# Antibody mutants against a Pedobacter response regulator receiver domain-containing protein

Target sequence: MEKVEILVVGCNPEILAVILRLINANEQWNATGAASYAETIDFLQSGTYSLLLLGAGLAEDEETGLRDFASANFPDLKIVDHFGGGSGLLFAEIYQALT

Starting antibody Fv, with each chain numbered sequentially: VH: QVQLVQSGAELKKPGSSVKVSCKASGYTFDNGIINWVKQAPGQGLEWIGRIFLLGGYTHYNQDFKDKATLTVDKSTNTAYMELSSLRSEDTAVYYCARRRRGGSEDWGQGTLVTVSS VL: DIQMTQSPSTLSASVGDRVTITCKASENIDFDLSWYQQKPGKAPKLLIYGVSSLRTGVPSRFSGSGSGTDFTLTISSLQPDDFATYYCGQDFDETMTFGQGTKVEVK

Here is the predicted structure of the unmutated complex.
């Protein structure tokens, strides 16, 4: 009954909305969207997540900082790259990370 | 920057098999996706399948599910495509392409496989 | 399978022309559309991904637009280096499919 909590980072709001819609269509998953480095940190500190899905749009130093922060403070959090594509790639990325 | 190098051209007889390699140069296959694409002489691009480098998970074009087998060897940074039961219509150039985070993509130089009696 | 239909199949153009190539998906693919350029004897080269994102190093005369099912590649002022075959490709579902290609040739 508990849904898997997935934090999705993506700086393009139209693409982020698509990713959230696709993930939330799965009854076992719940997606929260963060559109910036700062918003991602805020969500990580205020909620509990099983998976952090990294989309596009963070600057290189922001991405490095986010990975370092998450690894140091949330060692059980899985961090996964999104390689583009719709439900086919997205679902495979999530399934691989959760197994 | 394209850093995928494919194995050289192959001349094969009908009924045999071939294994095409695609090697990453200058960095490790950590995470990502390798797509494989066929281009028959004078024809367009036809997707064969993909392999997810993290867990070896695969998707296949239904037309190639009994023809192609995709694998990866992380210790050598090399992806492989094996084509079985070769026929003359398998004569084509075969490409590997690495999908990167965000949707960008790099292509290998291609491998010509010629099937001739 | 999601089918991708390109038009035109062949296009004759001169240096300086504005060139438009269209790609139509048989069902909604959101923003999961890429454009590729291929010259004879060479591997395809990614120009645009995510409908409109230019790959680093691609000249700004290339642009992409559209969403859902209808997509367009535009070359604002054709250059000699742009005579090639162009493909669209989708990867929205578990498969990937390409359009049949558009050859852009001299005159």
């Amino acid at each position: 009954m508990e849904k898997v909590e997935i934090l999705v980072v993506g700086c393009n709001p139209e693409i982020l909305a698509v990713i959230l819609r696709l993930i939330n269509a799965n009854e076992q998953w719940n997606a929260t969207g963060a559109a910036s480095y700062a918003e991602t940190i805020d969500f990580l500190q205020s909620g509990t997540y099983s998976l952090l899905l990294l989309g596009a749009g963070l600057a290189e130093d922001e991405e490095t900082g986010l990975r370092d922060f998450a690894s140091a403070n949330f060692p059980d959090l899985k961090i996964v790259d999104h390689f583009g594509g719709g439900s086919g790639l997205l679902f495979a990325e999530i399934y691989q990370a959760l197994t | 920057q394209v850093q995928l190098v494919q194995s050289g051209a192959e001349l094969k007889k009908p009924g045999s098999s071939v294994k095409v390699s695609c090697k990453a140069s200058g960095y490790t296959f950590d995470n990502g996706i390798i797509n494989w694409v066929k281009q028959a002489p004078g024809q367009g691009l036809e997707w064969i399948g993909r392999i997810f480098l993290l867990g070896g998970y695969t998707h296949y074009n239904q037309d190639f599910k009994d023809k192609a087998t995709l694998t990866v060897d992380k210790s050598t940074n090399t992806a492989y495509m094996e084509l079985s039961s070769l026929r003359s219509e398998d004569t084509a150039v075969y490409y590997c392409a690495r999908r990167r985070r965000g949707g960008s993509e790099d292509w290998g130089q291609g491998t010509l496989v010629t099937v001739s009696s | 399978d999601i089918q991708m239909t390109q038009s035109p199949s062949t296009l004759s153009a001169s240096v300086g022309d504005r060139v438009t190539i269209t790609c139509k998906a048989s069902e909604n693919i959101d923003f999961d559309l890429s454009w590729y350029q291929q010259k004879p004897g060479k591997a395809p080269k990614l120009l645009i991904y995510g409908v409109s994102s230019l790959r680093t190093g691609v000249p700004s005369r290339f642009s992409g637009s559209g969403s859902g099912t209808d997509f367009t590649l535009t070359i604002s002022s054709l250059q000699p280096d742009d005579f090639a075959t162009y493909y669209c490709g989708q990867d929205f579902d578990e498969t990937m499919t390409f359009g049949q290609g558009t050859k852009v040739e001299v005159k």

All structures and changes in binding described here came from computation, not from measurement.

## Mutant 1: heavy Leu54 to Gly and light Phe31 to Tyr

This pair of swaps was predicted to impair binding. Heavy Leu54, in CDR-H2, had only grazed target Gln96, and glycine kept no lasting contact. In CDR-L1, light Phe31 had rested against target Glu14 and Val18. Tyrosine kept both, reached target Ile15 and hydrogen-bonded to Glu14, but neighbouring light Asp32 lost its bond to the backbone of target Gly85. The cost could not be assigned to either swap alone.

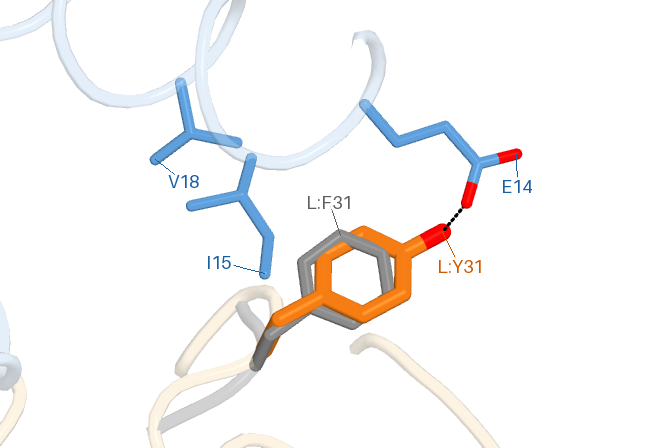
Light Phe31 to Tyr beside target Glu14, Ile15 and Val18, with the old side chain gray, the new one orange and the target's residues blue. Only one of the repeated predictions is pictured each time, with dashes for its possible hydrogen bonds; the text counts only contacts that most of the models share.

## Mutant 2: heavy Arg101 to Gly and light Phe31 to Trp

Predicted binding was severely impaired, and the complex could not be modelled reliably. Heavy Arg101, in CDR-H3, had formed salt bridges with target Glu63 and Asp81, lain against Leu54 and hydrogen-bonded to the Gly55 backbone. Glycine has no side chain to do any of this, a plausible cause, although the bulkier ring at light 31 may also have fitted poorly.

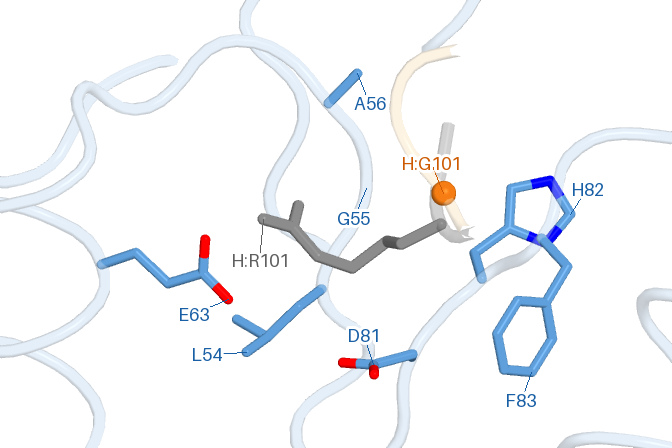
Heavy Arg101 to Gly, with the mutant laid onto the earlier design's pose, near target Leu54, Gly55, Glu63 and Asp81.

## Mutant 3: heavy Arg99 to Tyr and light Asp32 to Ser

These swaps, too, were predicted to impair binding greatly, and left the antibody's placement uncertain. Heavy Arg99 had leaned on target Phe83 and hydrogen-bonded to its backbone, while light Asp32 had bonded to the backbone of target Gly85 and Gly86. Backbone bonds demand precise geometry, which a rigid tyrosine replacing a flexible arginine might not have supplied.

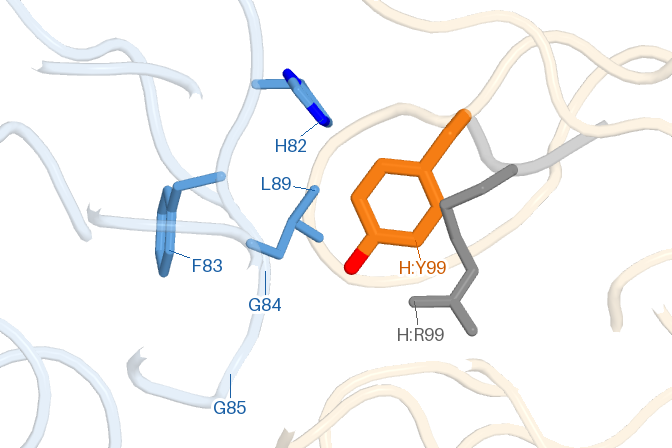
Heavy Arg99 to Tyr near target His82, Phe83, Gly84 and Gly85.

## Mutant 4: heavy Asn31 to Arg and light Asp32 to Ser

This combination was predicted to improve binding. Heavy Asn31, in CDR-H1, had touched target Phe83 and hydrogen-bonded to Asp81. Arginine gave up the former contact and turned the latter into a salt bridge, despite approaching the like charge of target Arg67. Light Ser32 preserved the backbone bonds to target Gly85 and Gly86.

The new charge pair may have helped, but neither swap was tested alone. Serine's acceptance here suggested that heavy Tyr99 had been the main problem in mutant 3. Both swaps were carried forward into the best design so far.

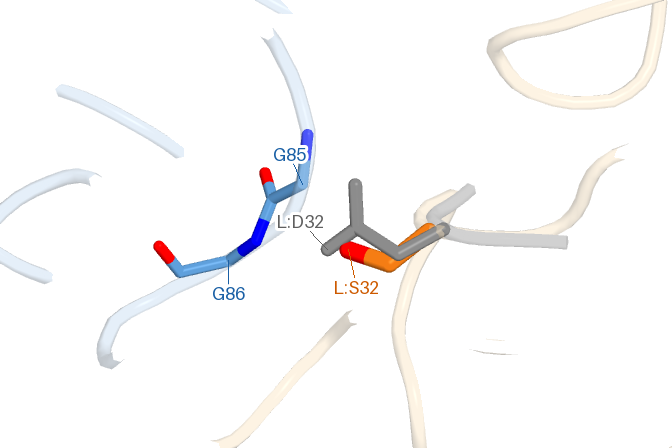
Light Asp32 to Ser beside target Gly85 and Gly86.

## Mutant 5: heavy Phe52 to Leu and heavy Tyr57 to Asp

Compared with mutant 4, predicted binding was much impaired. Both CDR-H2 rings had covered a target helix, Phe52 meeting Leu89, Ala92 and Gln96, and Tyr57 the latter two. Leucine merely brushed target Leu89, and aspartate made no consistent contact. Small or charged side chains probably could not replace that broad aromatic surface.

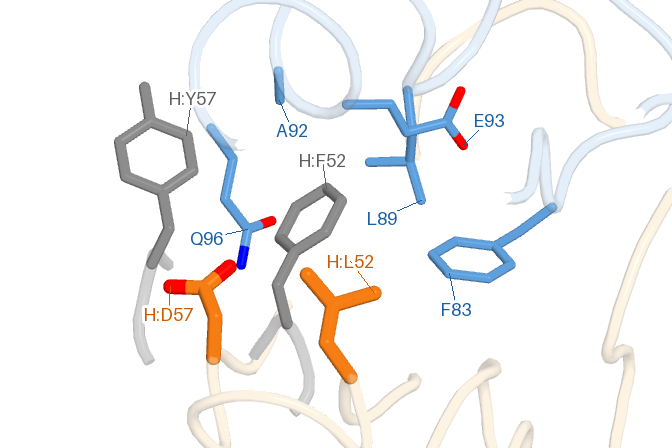
Heavy Phe52 to Leu and Tyr57 to Asp near target Leu89, Ala92 and Gln96.

## Mutant 6: heavy Ile33 to Arg and light Asp93 to Phe

A large impairment of binding was predicted, with no dependable model of the complex. Heavy Ile33 had nestled against target Phe83 and Leu89, a nonpolar patch likely to disfavor a long, charged side chain. Light Asp93, in CDR-L3, had only skimmed target Gly88 and Leu89, but a ring there could also have interfered.

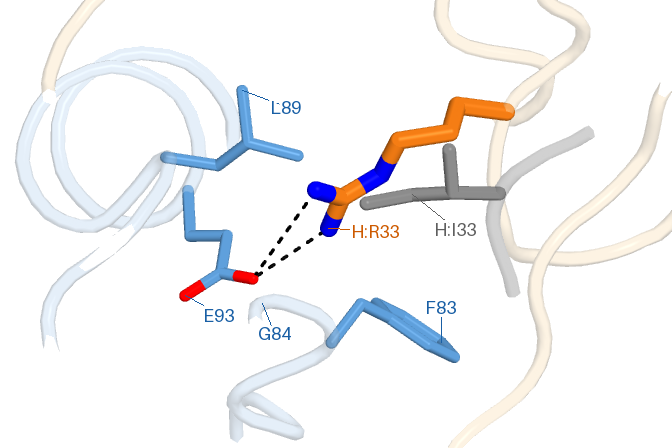
Heavy Ile33 to Arg near target Phe83, Leu89 and Glu93.

## Mutant 7: light Phe92 to Thr

This single swap was predicted to impair binding sharply. Light Phe92 had lain over target Gly86, its backbone hydrogen-bonded to those of Ser87 and Gly88. Threonine lost these contacts and hardly reached target Gly88 and Leu89. Although light Ser32 found new bonds, heavy Ile33 and Phe52 lost target Leu89, and heavy Tyr57 lost Ala92. A large ring at light 92 therefore seemed to help seat both chains.

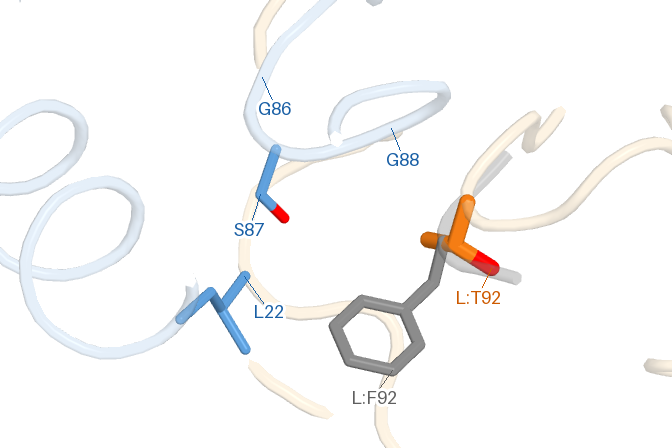
Light Phe92 to Thr near target Leu22, Gly86, Ser87 and Gly88.

## Mutant 8: light Phe31 to Arg

Arginine here was predicted to impair binding. In the best design so far, light Phe31 had covered target Glu14, Ile15 and Val18, whereas arginine only grazed Val18 and formed no salt bridge with Glu14. Light Ser32 also lost its bond to target Gly85. Covering this helix apparently mattered more than offering an opposite charge.

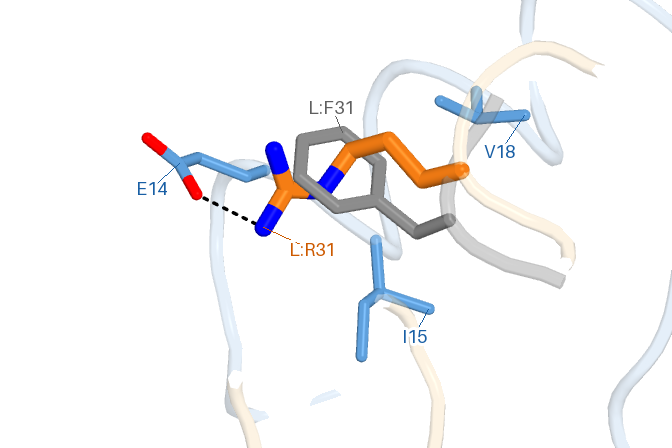
Light Phe31 to Arg beside target Glu14, Ile15 and Val18.

## Mutant 9: heavy Gly55 to Ser

The prediction was again for impaired binding. Heavy Gly55 had been in faint contact with target Gln96, and serine formed a hydrogen bond to it. However, the surrounding contacts shifted: heavy Ile33 and Phe52 left target Leu89, Phe52 met target Glu93, and heavy Tyr57 moved from target Ala92 to Thr99. The added bond may have come at the expense of better nonpolar packing.

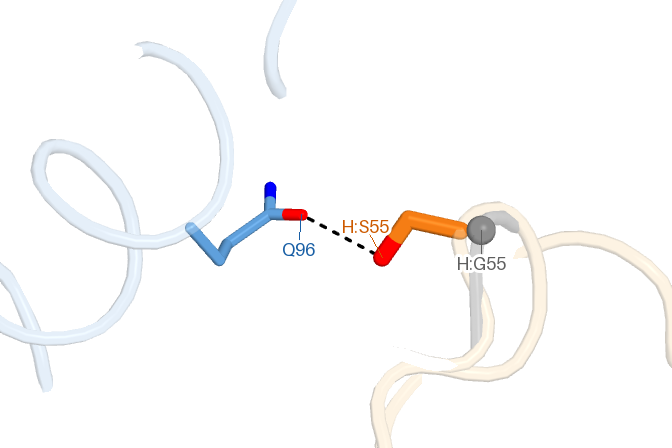
Heavy Gly55 to Ser beside target Gln96, with the old binder laid onto the new pose.

## Mutant 10: light Phe92 to Trp

Enlarging this ring was predicted to improve binding. Tryptophan retained the contact with target Gly86 and the backbone bonds to Ser87 and Gly88, and it also reached Val18 and Leu22, which phenylalanine had not done in mutant 4. It probably filled the nonpolar space between the target's helix and glycine-rich loop more completely, consistent with the predicted cost of threonine. This mutant became the best design so far.

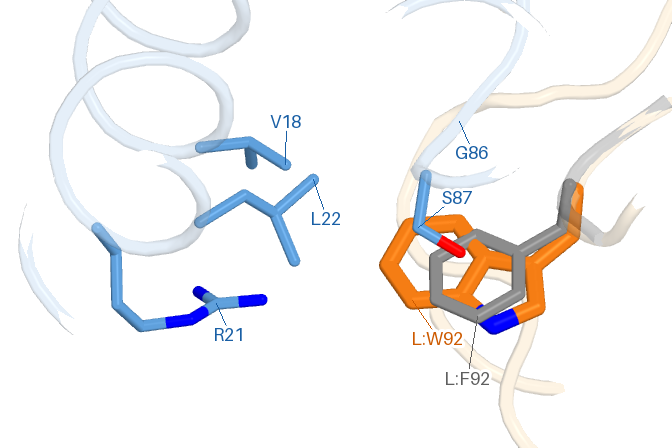
Light Phe92 to Trp among target Val18, Leu22, Gly86 and Ser87.

## Mutant 11: heavy Gly55 to Ser and light Ser32 to Arg

Relative to mutant 10, these swaps were predicted to impair binding heavily, and no trustworthy arrangement of the complex emerged. Light Ser32 had sat close against the backbone of target Gly85 and Gly86, where aspartate had also fitted. Arginine was probably too long for that space, adding to the penalty already seen with heavy Ser55.

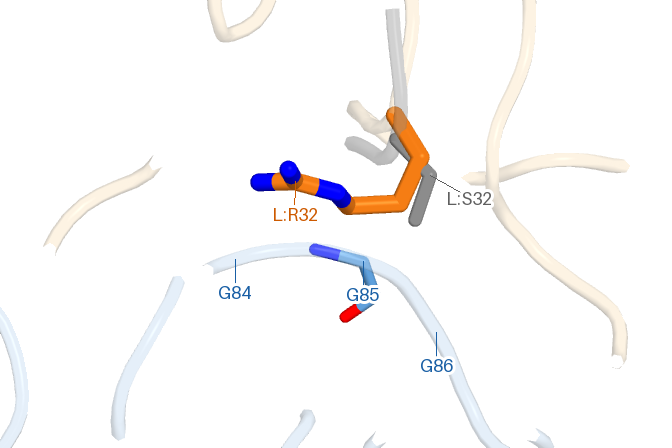
Light Ser32 to Arg beside target Gly84, Gly85 and Gly86.

## Mutant 12: light Asp30 to Lys and light Asp93 to Asn

Binding was predicted to be strongly impaired. Light Asp30 had formed a salt bridge with target Arg21. Lysine kept the contact with target Val18 but put a positive charge next to that arginine. Light 93 stayed at the fringe of target Ser87 and Gly88, so the charge reversal was the likelier cause. Heavy Arg31 also lost a salt bridge it had been making with target Glu63.

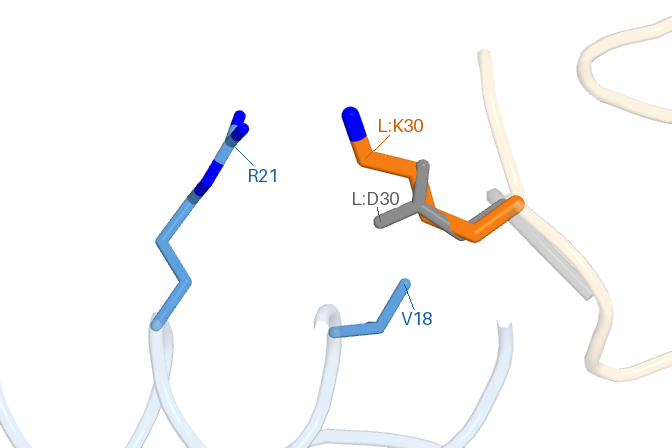
Light Asp30 to Lys beside target Val18 and Arg21.

## Mutant 13: heavy Phe52 to Tyr

One added hydroxyl was enough for a large predicted impairment of binding. Heavy Tyr52 met target Phe83 but abandoned Leu89, Ala92 and Gln96. Heavy Ile33 and Tyr57 also lost their hold on that helix, and extra contacts from heavy Arg101 did not compensate. With the leucine result, this suggested a site needing both phenylalanine's size and its nonpolar tip.

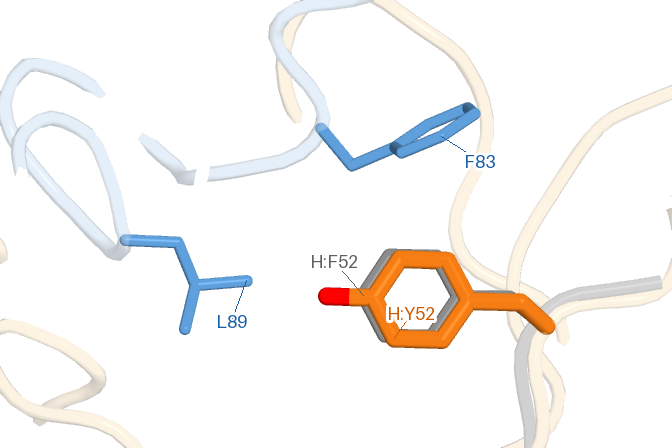
Heavy Phe52 to Tyr near target Phe83 and Leu89, with the old binder laid onto the new pose.

## Mutant 14: heavy His59 to Asn and light Phe31 to Tyr

Together, these were predicted to impair binding substantially. Heavy His59 had lightly touched target Gly88 and Ala92, and asparagine fell away from them. Light Tyr31 again hydrogen-bonded to target Glu14 while keeping Val18, and heavy Arg31 lost its salt bridge to target Glu63. These modest changes did not readily explain so large an effect.

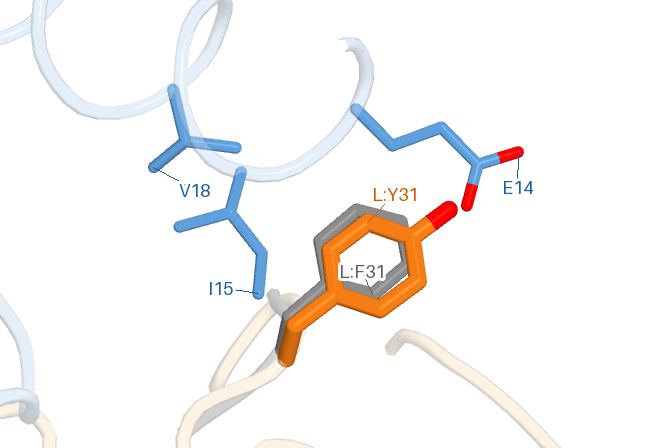
Light Phe31 to Tyr beside target Glu14, Ile15 and Val18.

## Mutant 15: heavy Phe52 to Thr and heavy Arg101 to Val

This double swap was predicted to impair binding by a wide margin. Heavy Thr52 made no stable contact where phenylalanine had spanned target Leu89, Ala92 and Gln96. Heavy Val101 still touched target Leu54, Glu63 and Asp81, but could provide neither the salt bridge to Glu63 nor the hydrogen bond to Gly55. Either loss could have been costly.

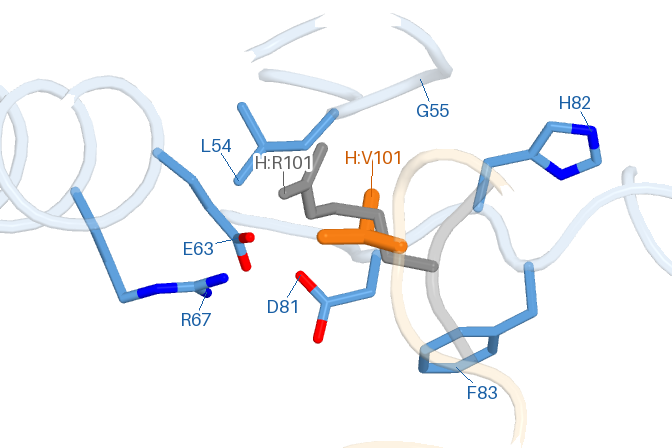
Heavy Arg101 to Val among target Leu54, Gly55, Glu63 and Asp81.

## Mutant 16: heavy Gly32 to Ala and heavy Ile33 to Val

These two small swaps were predicted to improve binding, and both were kept. Heavy Ala32, like glycine, only brushed target Phe83. Heavy Val33 retained Phe83 but no longer reached target Leu89, while light Trp92 gained a backbone hydrogen bond to target Ser87. The contacts did not clearly explain the gain. Alanine may have stiffened CDR-H1, or valine may have allowed a closer fit.

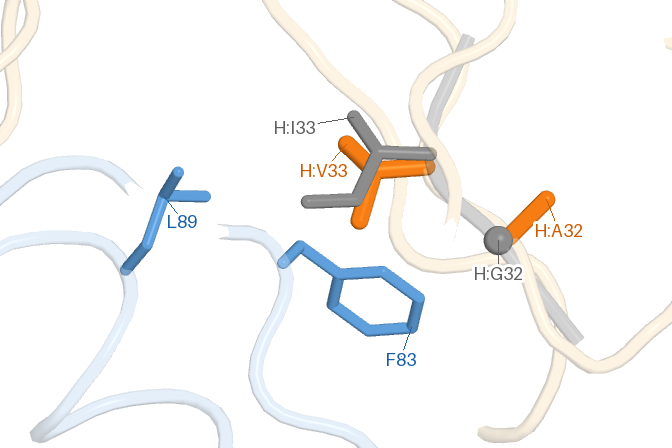
Heavy Ile33 to Val and Gly32 to Ala near target Phe83 and Leu89.

## The resulting design

Mutant 16 was the best overall, with a confidently modelled interface and predicted binding far better than at the start. It carried heavy Arg31, Ala32 and Val33, together with light Ser32 and Trp92.

Final sequences: VH: QVQLVQSGAELKKPGSSVKVSCKASGYTFDRAVINWVKQAPGQGLEWIGRIFLLGGYTHYNQDFKDKATLTVDKSTNTAYMELSSLRSEDTAVYYCARRRRGGSEDWGQGTLVTVSS VL: DIQMTQSPSTLSASVGDRVTITCKASENIDFSLSWYQQKPGKAPKLLIYGVSSLRTGVPSRFSGSGSGTDFTLTISSLQPDDFATYYCGQDWDETMTFGQGTKVEVK

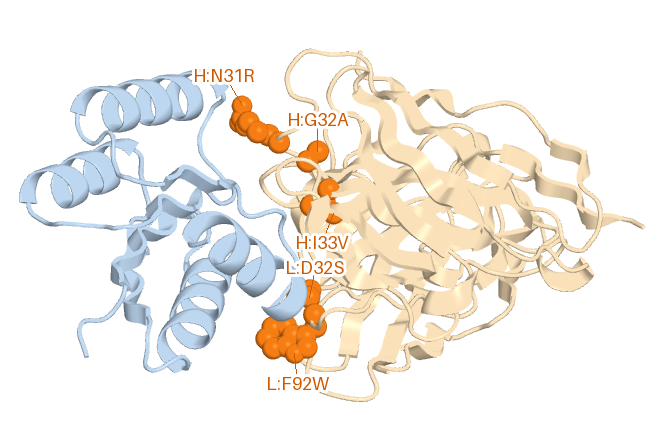
The whole final complex, with the target pale blue, the binder pale orange and the side chains that differ from the start as orange spheres.

## What this target wants from a binder

Around target Phe83 and the helix bearing Leu89, Ala92 and Gln96, the predictions favored phenylalanine at heavy 52 and a compact nonpolar residue at heavy 33, with heavy Arg50, Tyr57 and Arg99 retained. They favored arginines at heavy 31 and 101 facing target Glu63 and Asp81, and an acid at light 30 facing target Arg21.

The target's glycine-rich loop was held largely through backbone hydrogen bonds, from light 32, 91 and 92. Here the predictions favored a small polar side chain at light 32 and tryptophan at light 92, large enough to reach target Val18 and Leu22. Phenylalanine at light 31 covered the adjoining helix surface.

The predictions disfavored shrinking the key rings, removing the CDR-H3 arginines, and placing positive charge at light 30, 31 or 32 or heavy 33, although several of these swaps were seen only in pairs. They also disfavored added hydroxyls at heavy 52 and 55, where even a new hydrogen bond or contact came with lost packing against target Leu89.